# Antibody variants against a clostridial nucleotidyltransferase domain protein

The target is a polymerase beta nucleotidyltransferase domain-containing protein from Clostridia.

Target sequence: MKRGGKIIKDDITFALRRYFAKKENVPFAYLFGSYAREKQKESSDIDIAVYLSGTPQDEFFKCKLEFKTELEEIFKKPVDVVIMNSAPPLLNHEIFKDGVLIKNADPSLLSDFRRKNFYFYLDQMYIINTYLKSTKEKIREKLR

Starting antibody Fv, numbered sequentially along each chain: VH: QVQLQESGPGLVKPSQTLSLTCSFSGFDPNTLVAIWGWIRQPSGKGLEWLAYIISDAFKGYNPSLKSRLTISKDTSKNQVSLKITSVTAADTAVYFCARIEGTFFRYWGQGTLVTVSS VL: DIQMTQSTSSLSASVGDRVTITCRASQRVGKYLAWYQQKPGKAVKLLIYYTNKLQSGVPSRFSGSGSGTDYTLTISSLQQEDFATYFCQQAYQDPFTFGQGTKLEIK

Structure prediction before any mutation:
Amino acid sequence: MKRGGKIIKDDITFALRRYFAKKENVPFAYLFGSYAREKQKESSDIDIAVYLSGTPQDEFFKCKLEFKTELEEIFKKPVDVVIMNSAPPLLNHEIFKDGVLIKNADPSLLSDFRRKNFYFYLDQMYIINTYLKSTKEKIREKLR
Amino acid sequence: QVQLQESGPGLVKPSQTLSLTCSFSGFDPNTLVAIWGWIRQPSGKGLEWLAYIISDAFKGYNPSLKSRLTISKDTSKNQVSLKITSVTAADTAVYFCARIEGTFFRYWGQGTLVTVSS
Amino acid sequence: DIQMTQSTSSLSASVGDRVTITCRASQRVGKYLAWYQQKPGKAVKLLIYYTNKLQSGVPSRFSGSGSGTDYTLTISSLQQEDFATYFCQQAYQDPFTFGQGTKLEIK
Repeated sequence: MKRGGKIIKDDITFALRRYFAKKENVPFAYLFGSYAREKQKESSDIDIAVYLSGTPQDEFFKCKLEFKTELEEIFKKPVDVVIMNSAPPLLNHEIFKDGVLIKNADPSLLSDFRRKNFYFYLDQMYIINTYLKSTKEKIREKLR
Repeated sequence: QVQLQESGPGLVKPSQTLSLTCSFSGFDPNTLVAIWGWIRQPSGKGLEWLAYIISDAFKGYNPSLKSRLTISKDTSKNQVSLKITSVTAADTAVYFCARIEGTFFRYWGQGTLVTVSS
Repeated sequence: DIQMTQSTSSLSASVGDRVTITCRASQRVGKYLAWYQQKPGKAVKLLIYYTNKLQSGVPSRFSGSGSGTDYTLTISSLQQEDFATYFCQQAYQDPFTFGQGTKLEIK
């Protein structure tokens, strides 16, 4: 039944939108993972992605832990927080594809980041595909 | 099935603290996110949102009432409470508790009238 | 704050009429618009959520529409039990705000 999943997603996003509305260093954020796709199980973590602005990179881990701790107190459930600034382009691509936007205080920043991440994603896919092709050729040579 | 019932003092004198309690039943106690709110309606007038609570650590208040409001929840008693300090005649209204579910006020109590008068 | 305006405070109609109630937001609220029904002595009832979705147990004669800032609630064939006061409400941002209400009366 997906109807309960949509209500749960809406209630989580209700809380998340209010929580991040007060976070000046977060211009945009997403709910992603199983809760965003309405495919969560009772054991599922709540997956949150945030972009940080005006925060030094050596403070990213501290911010991540603060969000995780505060959100776990609100939800009484494990929360996983991804800092999009330093996340793999493939992960950010999946977040943009399937995630629910819960804050967008700077639309041009989000648009620019999505565009840049998409180019990095394509570069990574090219590298991955070239490596796989090379590996397949090496395996074929050994089997000959 | 689901039920919400407000209880309050009926009559409160100006400058006192108005205390309201909402008792609820028929909701899953293991719900991941349970959001409760209060709305009021002065006689013959519109609806005014007052507060919501998700947890002790996460509450929202109508800024027009600023620091006069306190919302709290007692999960063991299935109750949500609202206090309004320093009341005046402008606080005379029917007070409703409600459950926020799927972003909107999906279930409401019957309301309780509170009159602020000398 | 987002102000919600219901320009008509009172409507008179007969059973069987098609009734339209309007609501205007002072800024865009997107899909975050709900309609509620209030009758004296009864709990307020959610009718329409997310602009056009019908709450469980609400008759199909009720429908909602709108986009941007302009929203409508429509009752396609008015019934005796539909005489009530109707409020729109935005849930886009805090503080949540309601329209002033439109009272639907028997003609």

Every structure and binding outcome here is a computed prediction, and none comes from an experiment.

1. What happens when heavy-chain V33H/I35N and light-chain F96E enter the starting design, our first parent? Predicted affinity is far lower. In the parent, heavy-chain Val33 rests against target Asp11, Ile12 and Phe75, while heavy-chain Ile35 and light-chain Phe96 both meet target Phe14. The variant cannot be placed reliably, so its contacts are unknown. Polar and charged groups probably suit this largely hydrophobic patch poorly, though no single mutation can be blamed.

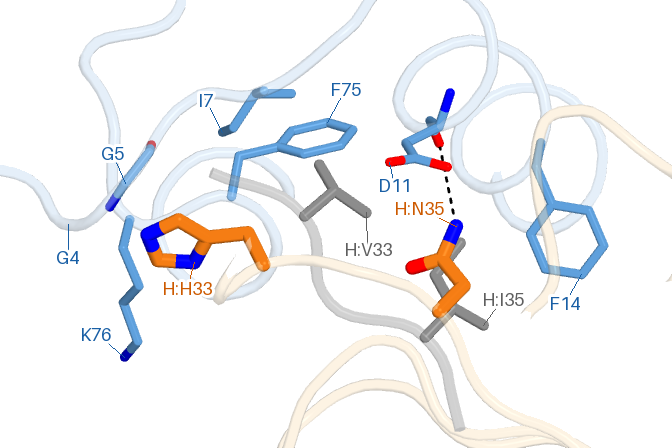
Heavy-chain V33H/I35N near target Asp11, Phe14 and Phe75, with old side chains in gray, new ones in orange and target residues in blue. Each close-up shows one of several predicted models, with close polar atoms joined by dashes; the discussion ignores those that don't recur across predictions.

2. How does the complex respond to heavy-chain V33I/I35F with light-chain Y32H? This design is a much poorer predicted binder. The two CDR-H1 residues stay hydrophobic but grow, and histidine replaces the CDR-L1 tyrosine that hydrogen bonds to target Arg17. No dependable binding geometry emerges. Crowding around target Phe14 is one plausible cause, since a phenyl ring needs more room than isoleucine, but the three effects cannot be separated.

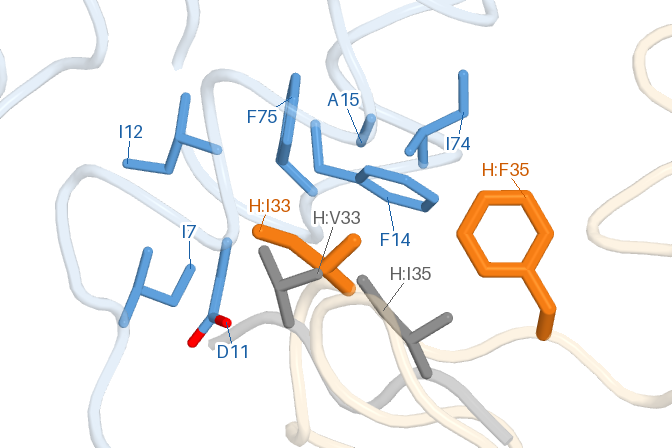
Heavy-chain V33I/I35F beside target Asp11, Ile12, Phe14 and Phe75.

3. What does light-chain S56A do? It leaves predicted affinity about the same, and the parent stays. Neither serine nor alanine at this CDR-L2 position keeps up a contact with the target, so removing the hydroxyl appears to cost nothing. A residue can belong to a CDR without being part of the interface.

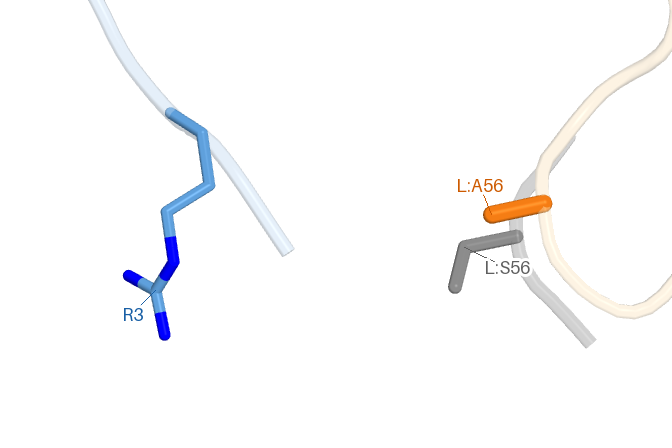
Light-chain S56A, shown with target Arg3.

4. And light-chain Y32F, which takes the hydroxyl off a CDR-L1 ring? The complex is predicted to be about as stable as before, and the mutation is not kept. Tyrosine hydrogen bonds to target Arg17, whereas phenylalanine only grazes it. That bond seems to be worth little, perhaps because water can satisfy both partners nearly as well.

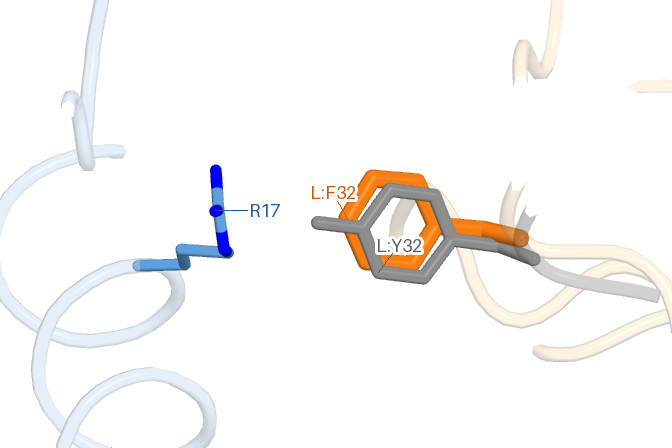
Light-chain Y32F next to target Arg17.

5. Suppose CDR-H2 takes heavy-chain Y52E/S55I/A57H: what follows? The trio is predicted to destabilize the complex severely. In the parent, heavy-chain Tyr52 lies against target Phe14 and Arg18, Ser55 brushes target Glu73 and Ile74, and Ala57 sits against that same glutamate. The variant has no trustworthy placement to compare. Exchanging an aromatic ring for a carboxylate beside target Phe14 could be costly, as could the added bulk at the other two positions.

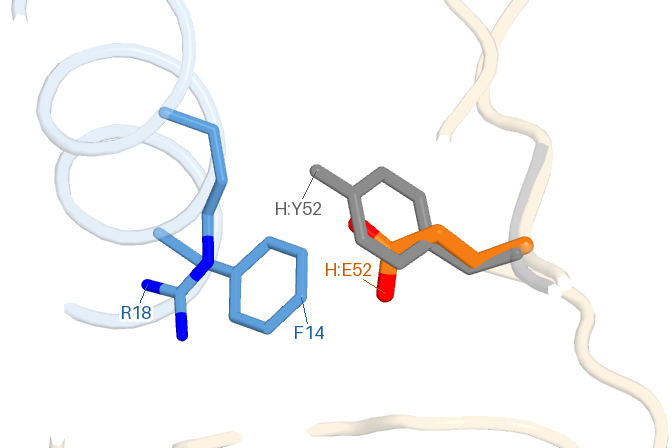
Heavy-chain Y52E near target Phe14 and Arg18, with the variant laid onto the parent's pose.

6. Where does heavy-chain G102S with light-chain Y92E take us? Predicted affinity is far higher, and this design becomes the parent. In CDR-H3, Ser102 keeps the backbone hydrogen bond that glycine makes to target Asp11, and also packs against and hydrogen bonds to target Asp10. In CDR-L3, a tyrosine that hardly reaches target Arg18 gives way to a glutamate that forms a salt bridge and a backbone hydrogen bond with target Arg17. Light-chain Tyr32 now leans on that arginine too. A hydroxyl facing an acid and an acid facing a base are both sensible matches, but this comparison cannot divide the credit.

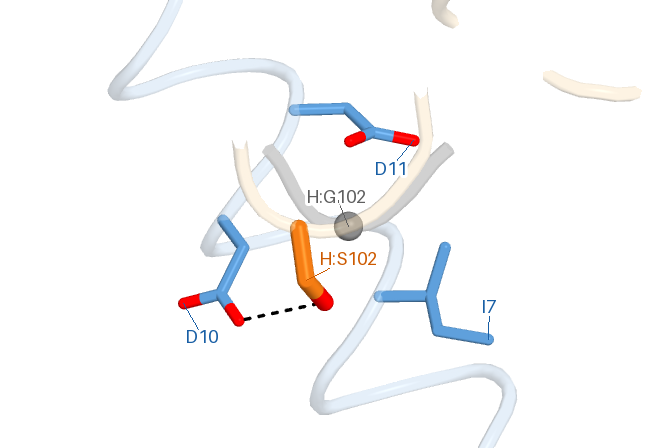
Heavy-chain G102S with target Ile7, Asp10 and Asp11.

7. What should we expect from heavy-chain L32I with light-chain Y32D? Predicted binding hardly moves, so the parent stands. Heavy-chain Ile32 still meets target Tyr35 and Lys77, but exchanges target Ile12 for Ile8. Light-chain Asp32 loses the tyrosine's packing on target Arg17, and the salt bridge from light-chain Glu92 goes as well. Meanwhile target Arg3 forms a salt bridge with heavy-chain Glu101, although it also approaches the like charge of heavy-chain Arg99. The gains and losses may roughly cancel.

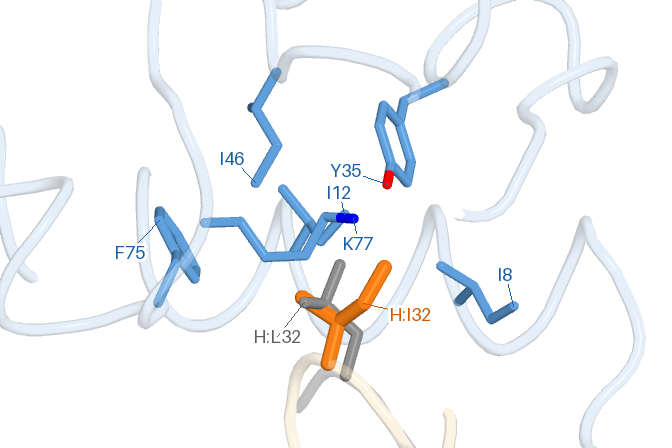
Heavy-chain L32I among target Ile8, Ile12, Tyr35 and Lys77.

8. What comes of heavy-chain S55N alone? It is predicted to stabilize the complex and is carried forward. Serine only skims target Glu73 and Ile74, while the longer asparagine hydrogen bonds to the backbone of Ile74. Its amide plausibly suits this helix end, where backbone carbonyls often lack partners. Nearby, heavy-chain Ala57 gains packing on target Ile74, and heavy-chain Asp56 forms a salt bridge with target Lys76. These gains apparently outweigh the approach of that aspartate to the negative charge of target Glu73 and the loss of packing between heavy-chain Glu101 and target Ile7.

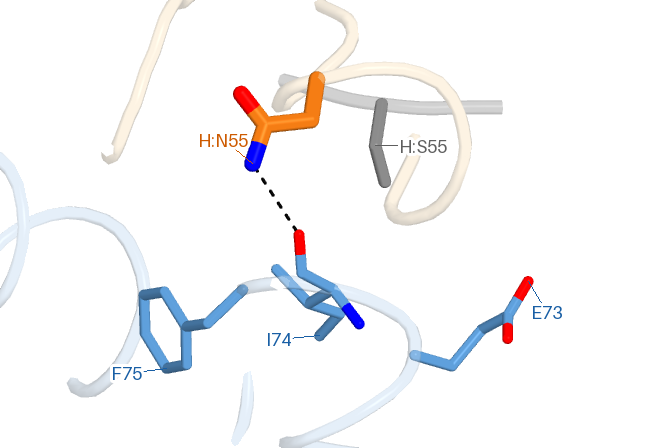
Heavy-chain S55N alongside target Glu73, Ile74 and Phe75.

9. How does light-chain T51V fare? It gives a comparable predicted binder and is left behind. Valine has nearly the shape of threonine, with a methyl in place of the hydroxyl. Neither residue has a lasting contact with the target from this CDR-L2 position, which fits the result.

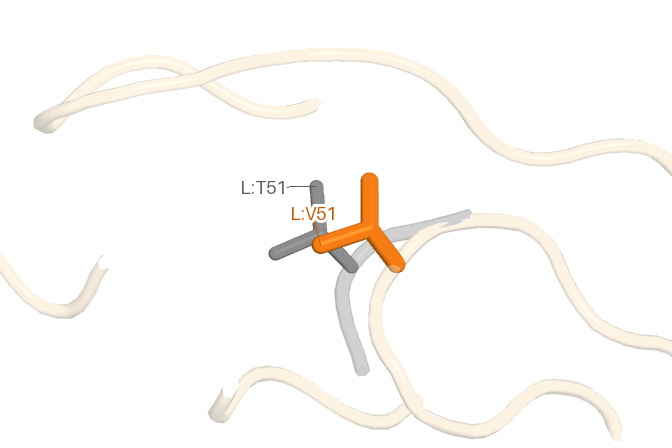
Light-chain T51V, with no target residue close enough to be drawn.

10. What if heavy-chain T31P is combined with light-chain K53E/F96L? The result is a better predicted binder, and all three mutations pass into the parent. Heavy-chain position 31 and light-chain position 53 make no sustained target contact before or after. Light-chain Leu96 gives up the phenylalanine's packing on target Phe14 and Arg18, keeping only a glancing touch on the arginine. Elsewhere, heavy-chain Asn55 adds a hydrogen bond to the backbone of target Glu73, and heavy-chain Phe58 settles against target Ala15. Against that, heavy-chain Val33 loses its packing on target Ile12, as does heavy-chain Ile54 on target Phe14 and Ala15. A small shift in fit may help, but the contacts do not clearly explain the gain or single out a mutation.

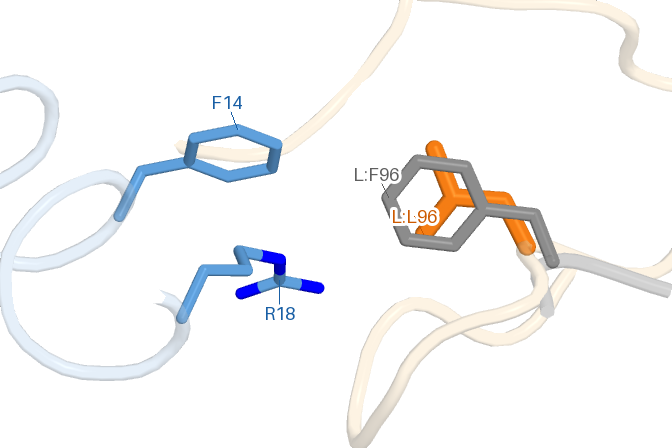
Light-chain F96L near target Phe14 and Arg18.

11. What is the effect of heavy-chain Y52F/S102K with light-chain A91K? Predicted affinity is much lower. The parent has heavy-chain Ser102 against target Asp10, the backbone of light-chain Ala91 bonded to target Arg18, and heavy-chain Tyr52 on target Phe14 and Arg18. How the variant would sit is uncertain. Lysine near aspartate looks attractive by charge, but it may be too long here, and the other lysine could crowd or repel target Arg18. The missing tyrosine hydroxyl may also matter.

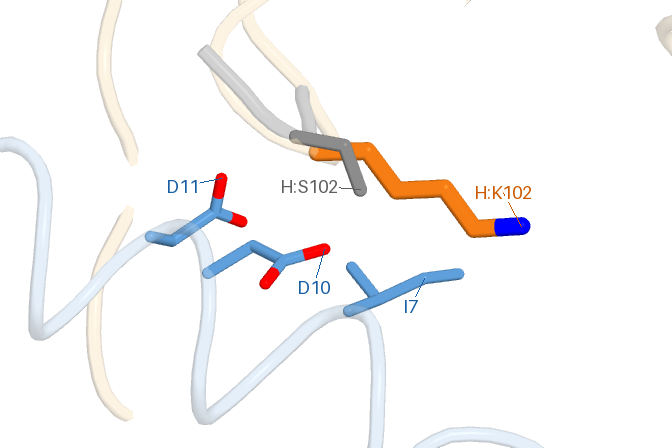
Heavy-chain S102K beside target Ile7, Asp10 and Asp11.

12. How about heavy-chain Y52F/I100L/S102Y? This set is predicted to destabilize the complex greatly, and it yields no reliable arrangement to inspect. Leucine moves the branch point of heavy-chain Ile100, which presses on target Phe14, and tyrosine puts a large ring where serine meets target Asp10. Either could disturb the fit of CDR-H3. Heavy-chain Y52F is shared with the previous design, so it is also a suspect, though neither design isolates it.

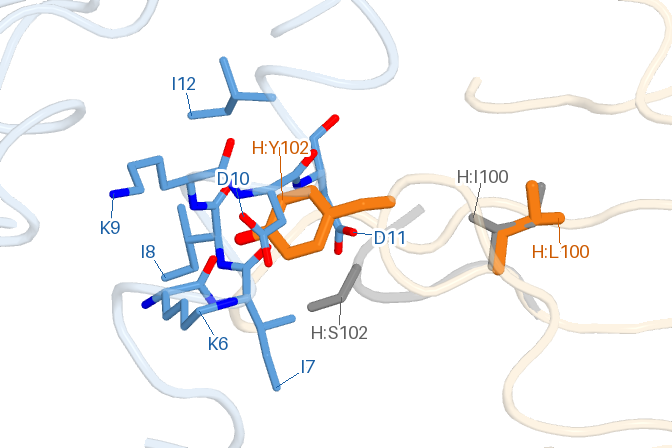
Heavy-chain I100L/S102Y near target Ile7, Asp10 and Asp11, with the variant laid onto the parent's pose.

13. What do we get from heavy-chain Y52L/R99W/I100M? We get a far poorer predicted binder. In the parent, heavy-chain Tyr52 and Ile100 both contact target Phe14, and heavy-chain Arg99 has no regular partner on the target. The variant is modelled in a different pose, with its Leu52 on target Leu132, its Trp99 on target Ala87 and Pro88, and its Met100 on target Ile127. These contacts more likely signal a spoiled fit at the original site than a useful alternative.

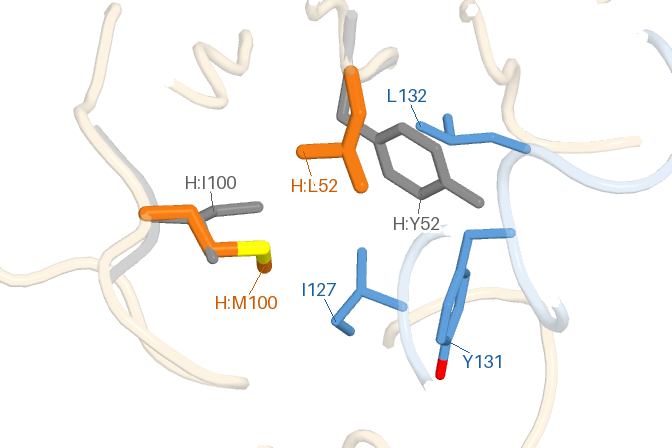
Heavy-chain Y52L/I100M with target Ile127, Tyr131 and Leu132, the parent laid onto the variant's pose.

14. How does heavy-chain E101S, which removes a charge from CDR-H3, compare with the parent? Predicted affinity is essentially unchanged, and glutamate is retained. Both side chains make only faint contact with target Ile7 and Asp11. Although it lies between two residues that engage the target closely, this side chain seems to contribute little.

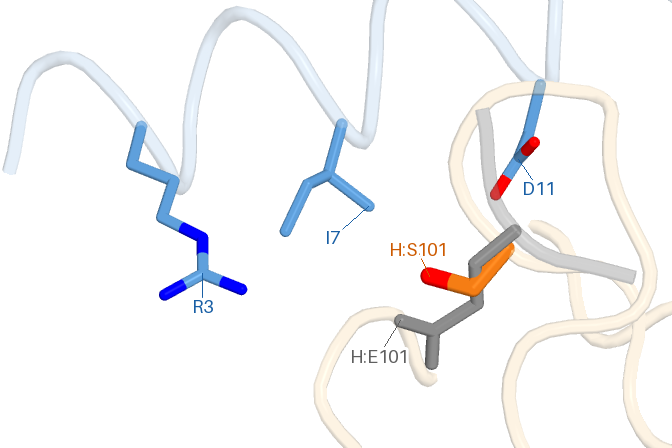
Heavy-chain E101S near target Arg3, Ile7 and Asp11.

15. What follows from heavy-chain P31Y/S102W with light-chain L96Q? Together they are predicted to destabilize the complex. Heavy-chain Trp102 keeps the backbone bond to target Asp11 and reaches target Met1 and Ile7, but loses the serine's hydrogen bond and packing with target Asp10. Heavy-chain Tyr31 gains both kinds of contact with target Arg3, while light-chain Gln96 only brushes target Phe14 and Arg18. The surrounding changes of design 10 also reverse, including the bond from heavy-chain Asn55 to target Glu73. New contacts with the target's N-terminus, which may be mobile, apparently fail to repay the losses.

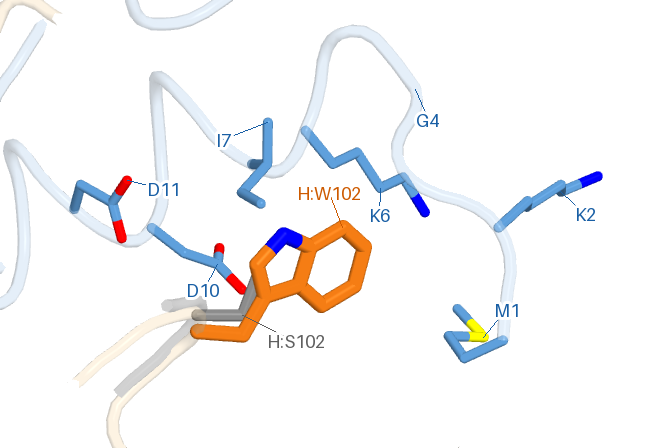
Heavy-chain S102W among target Met1, Ile7, Asp10 and Asp11.

16. Where does heavy-chain A57S/S102G leave the complex? Its predicted stability is about level with the parent's, and neither mutation is adopted. Heavy-chain Ser57 lies against target Glu73 and Ile74 just as alanine does. Heavy-chain Gly102 loses the contacts with target Asp10 but keeps its backbone bond to target Asp11, and heavy-chain Thr103 adds another to that residue. This hints that light-chain Y92E supplies much of the gain in design 6, although the new bond or A57S could be masking a loss.

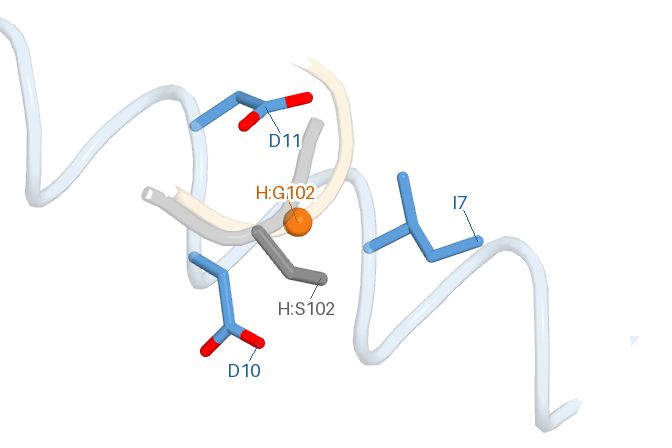
Heavy-chain S102G with target Ile7, Asp10 and Asp11.

The best design overall is design 10, a far better predicted binder than the start. It carries heavy-chain T31P/S55N/G102S and light-chain K53E/Y92E/F96L.

Its sequence: VH: QVQLQESGPGLVKPSQTLSLTCSFSGFDPNPLVAIWGWIRQPSGKGLEWLAYIINDAFKGYNPSLKSRLTISKDTSKNQVSLKITSVTAADTAVYFCARIESTFFRYWGQGTLVTVSS VL: DIQMTQSTSSLSASVGDRVTITCRASQRVGKYLAWYQQKPGKAVKLLIYYTNELQSGVPSRFSGSGSGTDYTLTISSLQQEDFATYFCQQAEQDPLTFGQGTKLEIK

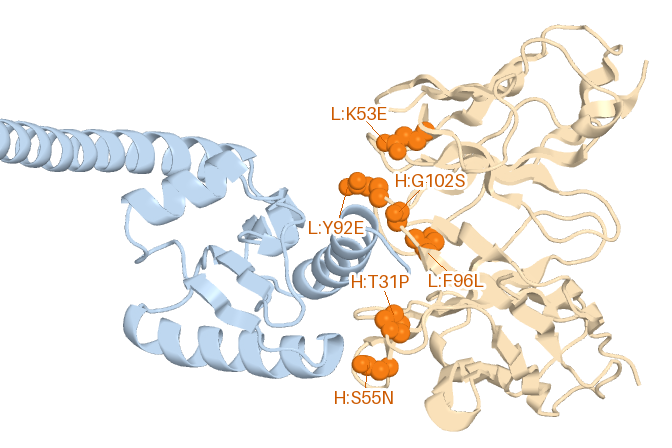
The whole final complex, with the target in pale blue, the binder in pale orange and the side chains that differ from the start as orange spheres.

So what does this target want from a binder? The predictions favor a closely fitted hydrophobic center, with heavy-chain Ile35, Tyr52 and Ile100 around target Phe14. Beside it, heavy-chain Leu32, Val33 and Phe58 cover target Ile12, Phe75 and Ile74, respectively.

Around that center they favor matched polar groups. Acidic light-chain Glu92 and Asp94 pair with target Arg17 and Arg18, and the small light-chain Ala91 offers its backbone to the latter. Light-chain Tyr50 hydrogen bonds to target Asp10, and serine or glycine at heavy-chain position 102 makes a backbone bond to target Asp11. Heavy-chain Asn55, the only improvement traced to a single mutation, reaches the backbone of target Glu73 and Ile74.

The predictions disfavor designs that put charge or extra bulk into the center, or large side chains at heavy-chain position 102 or light-chain position 91, though each of these warnings rests on combined mutations. They are largely indifferent to the single substitutions at light-chain positions 32, 51 and 56 and heavy-chain position 101.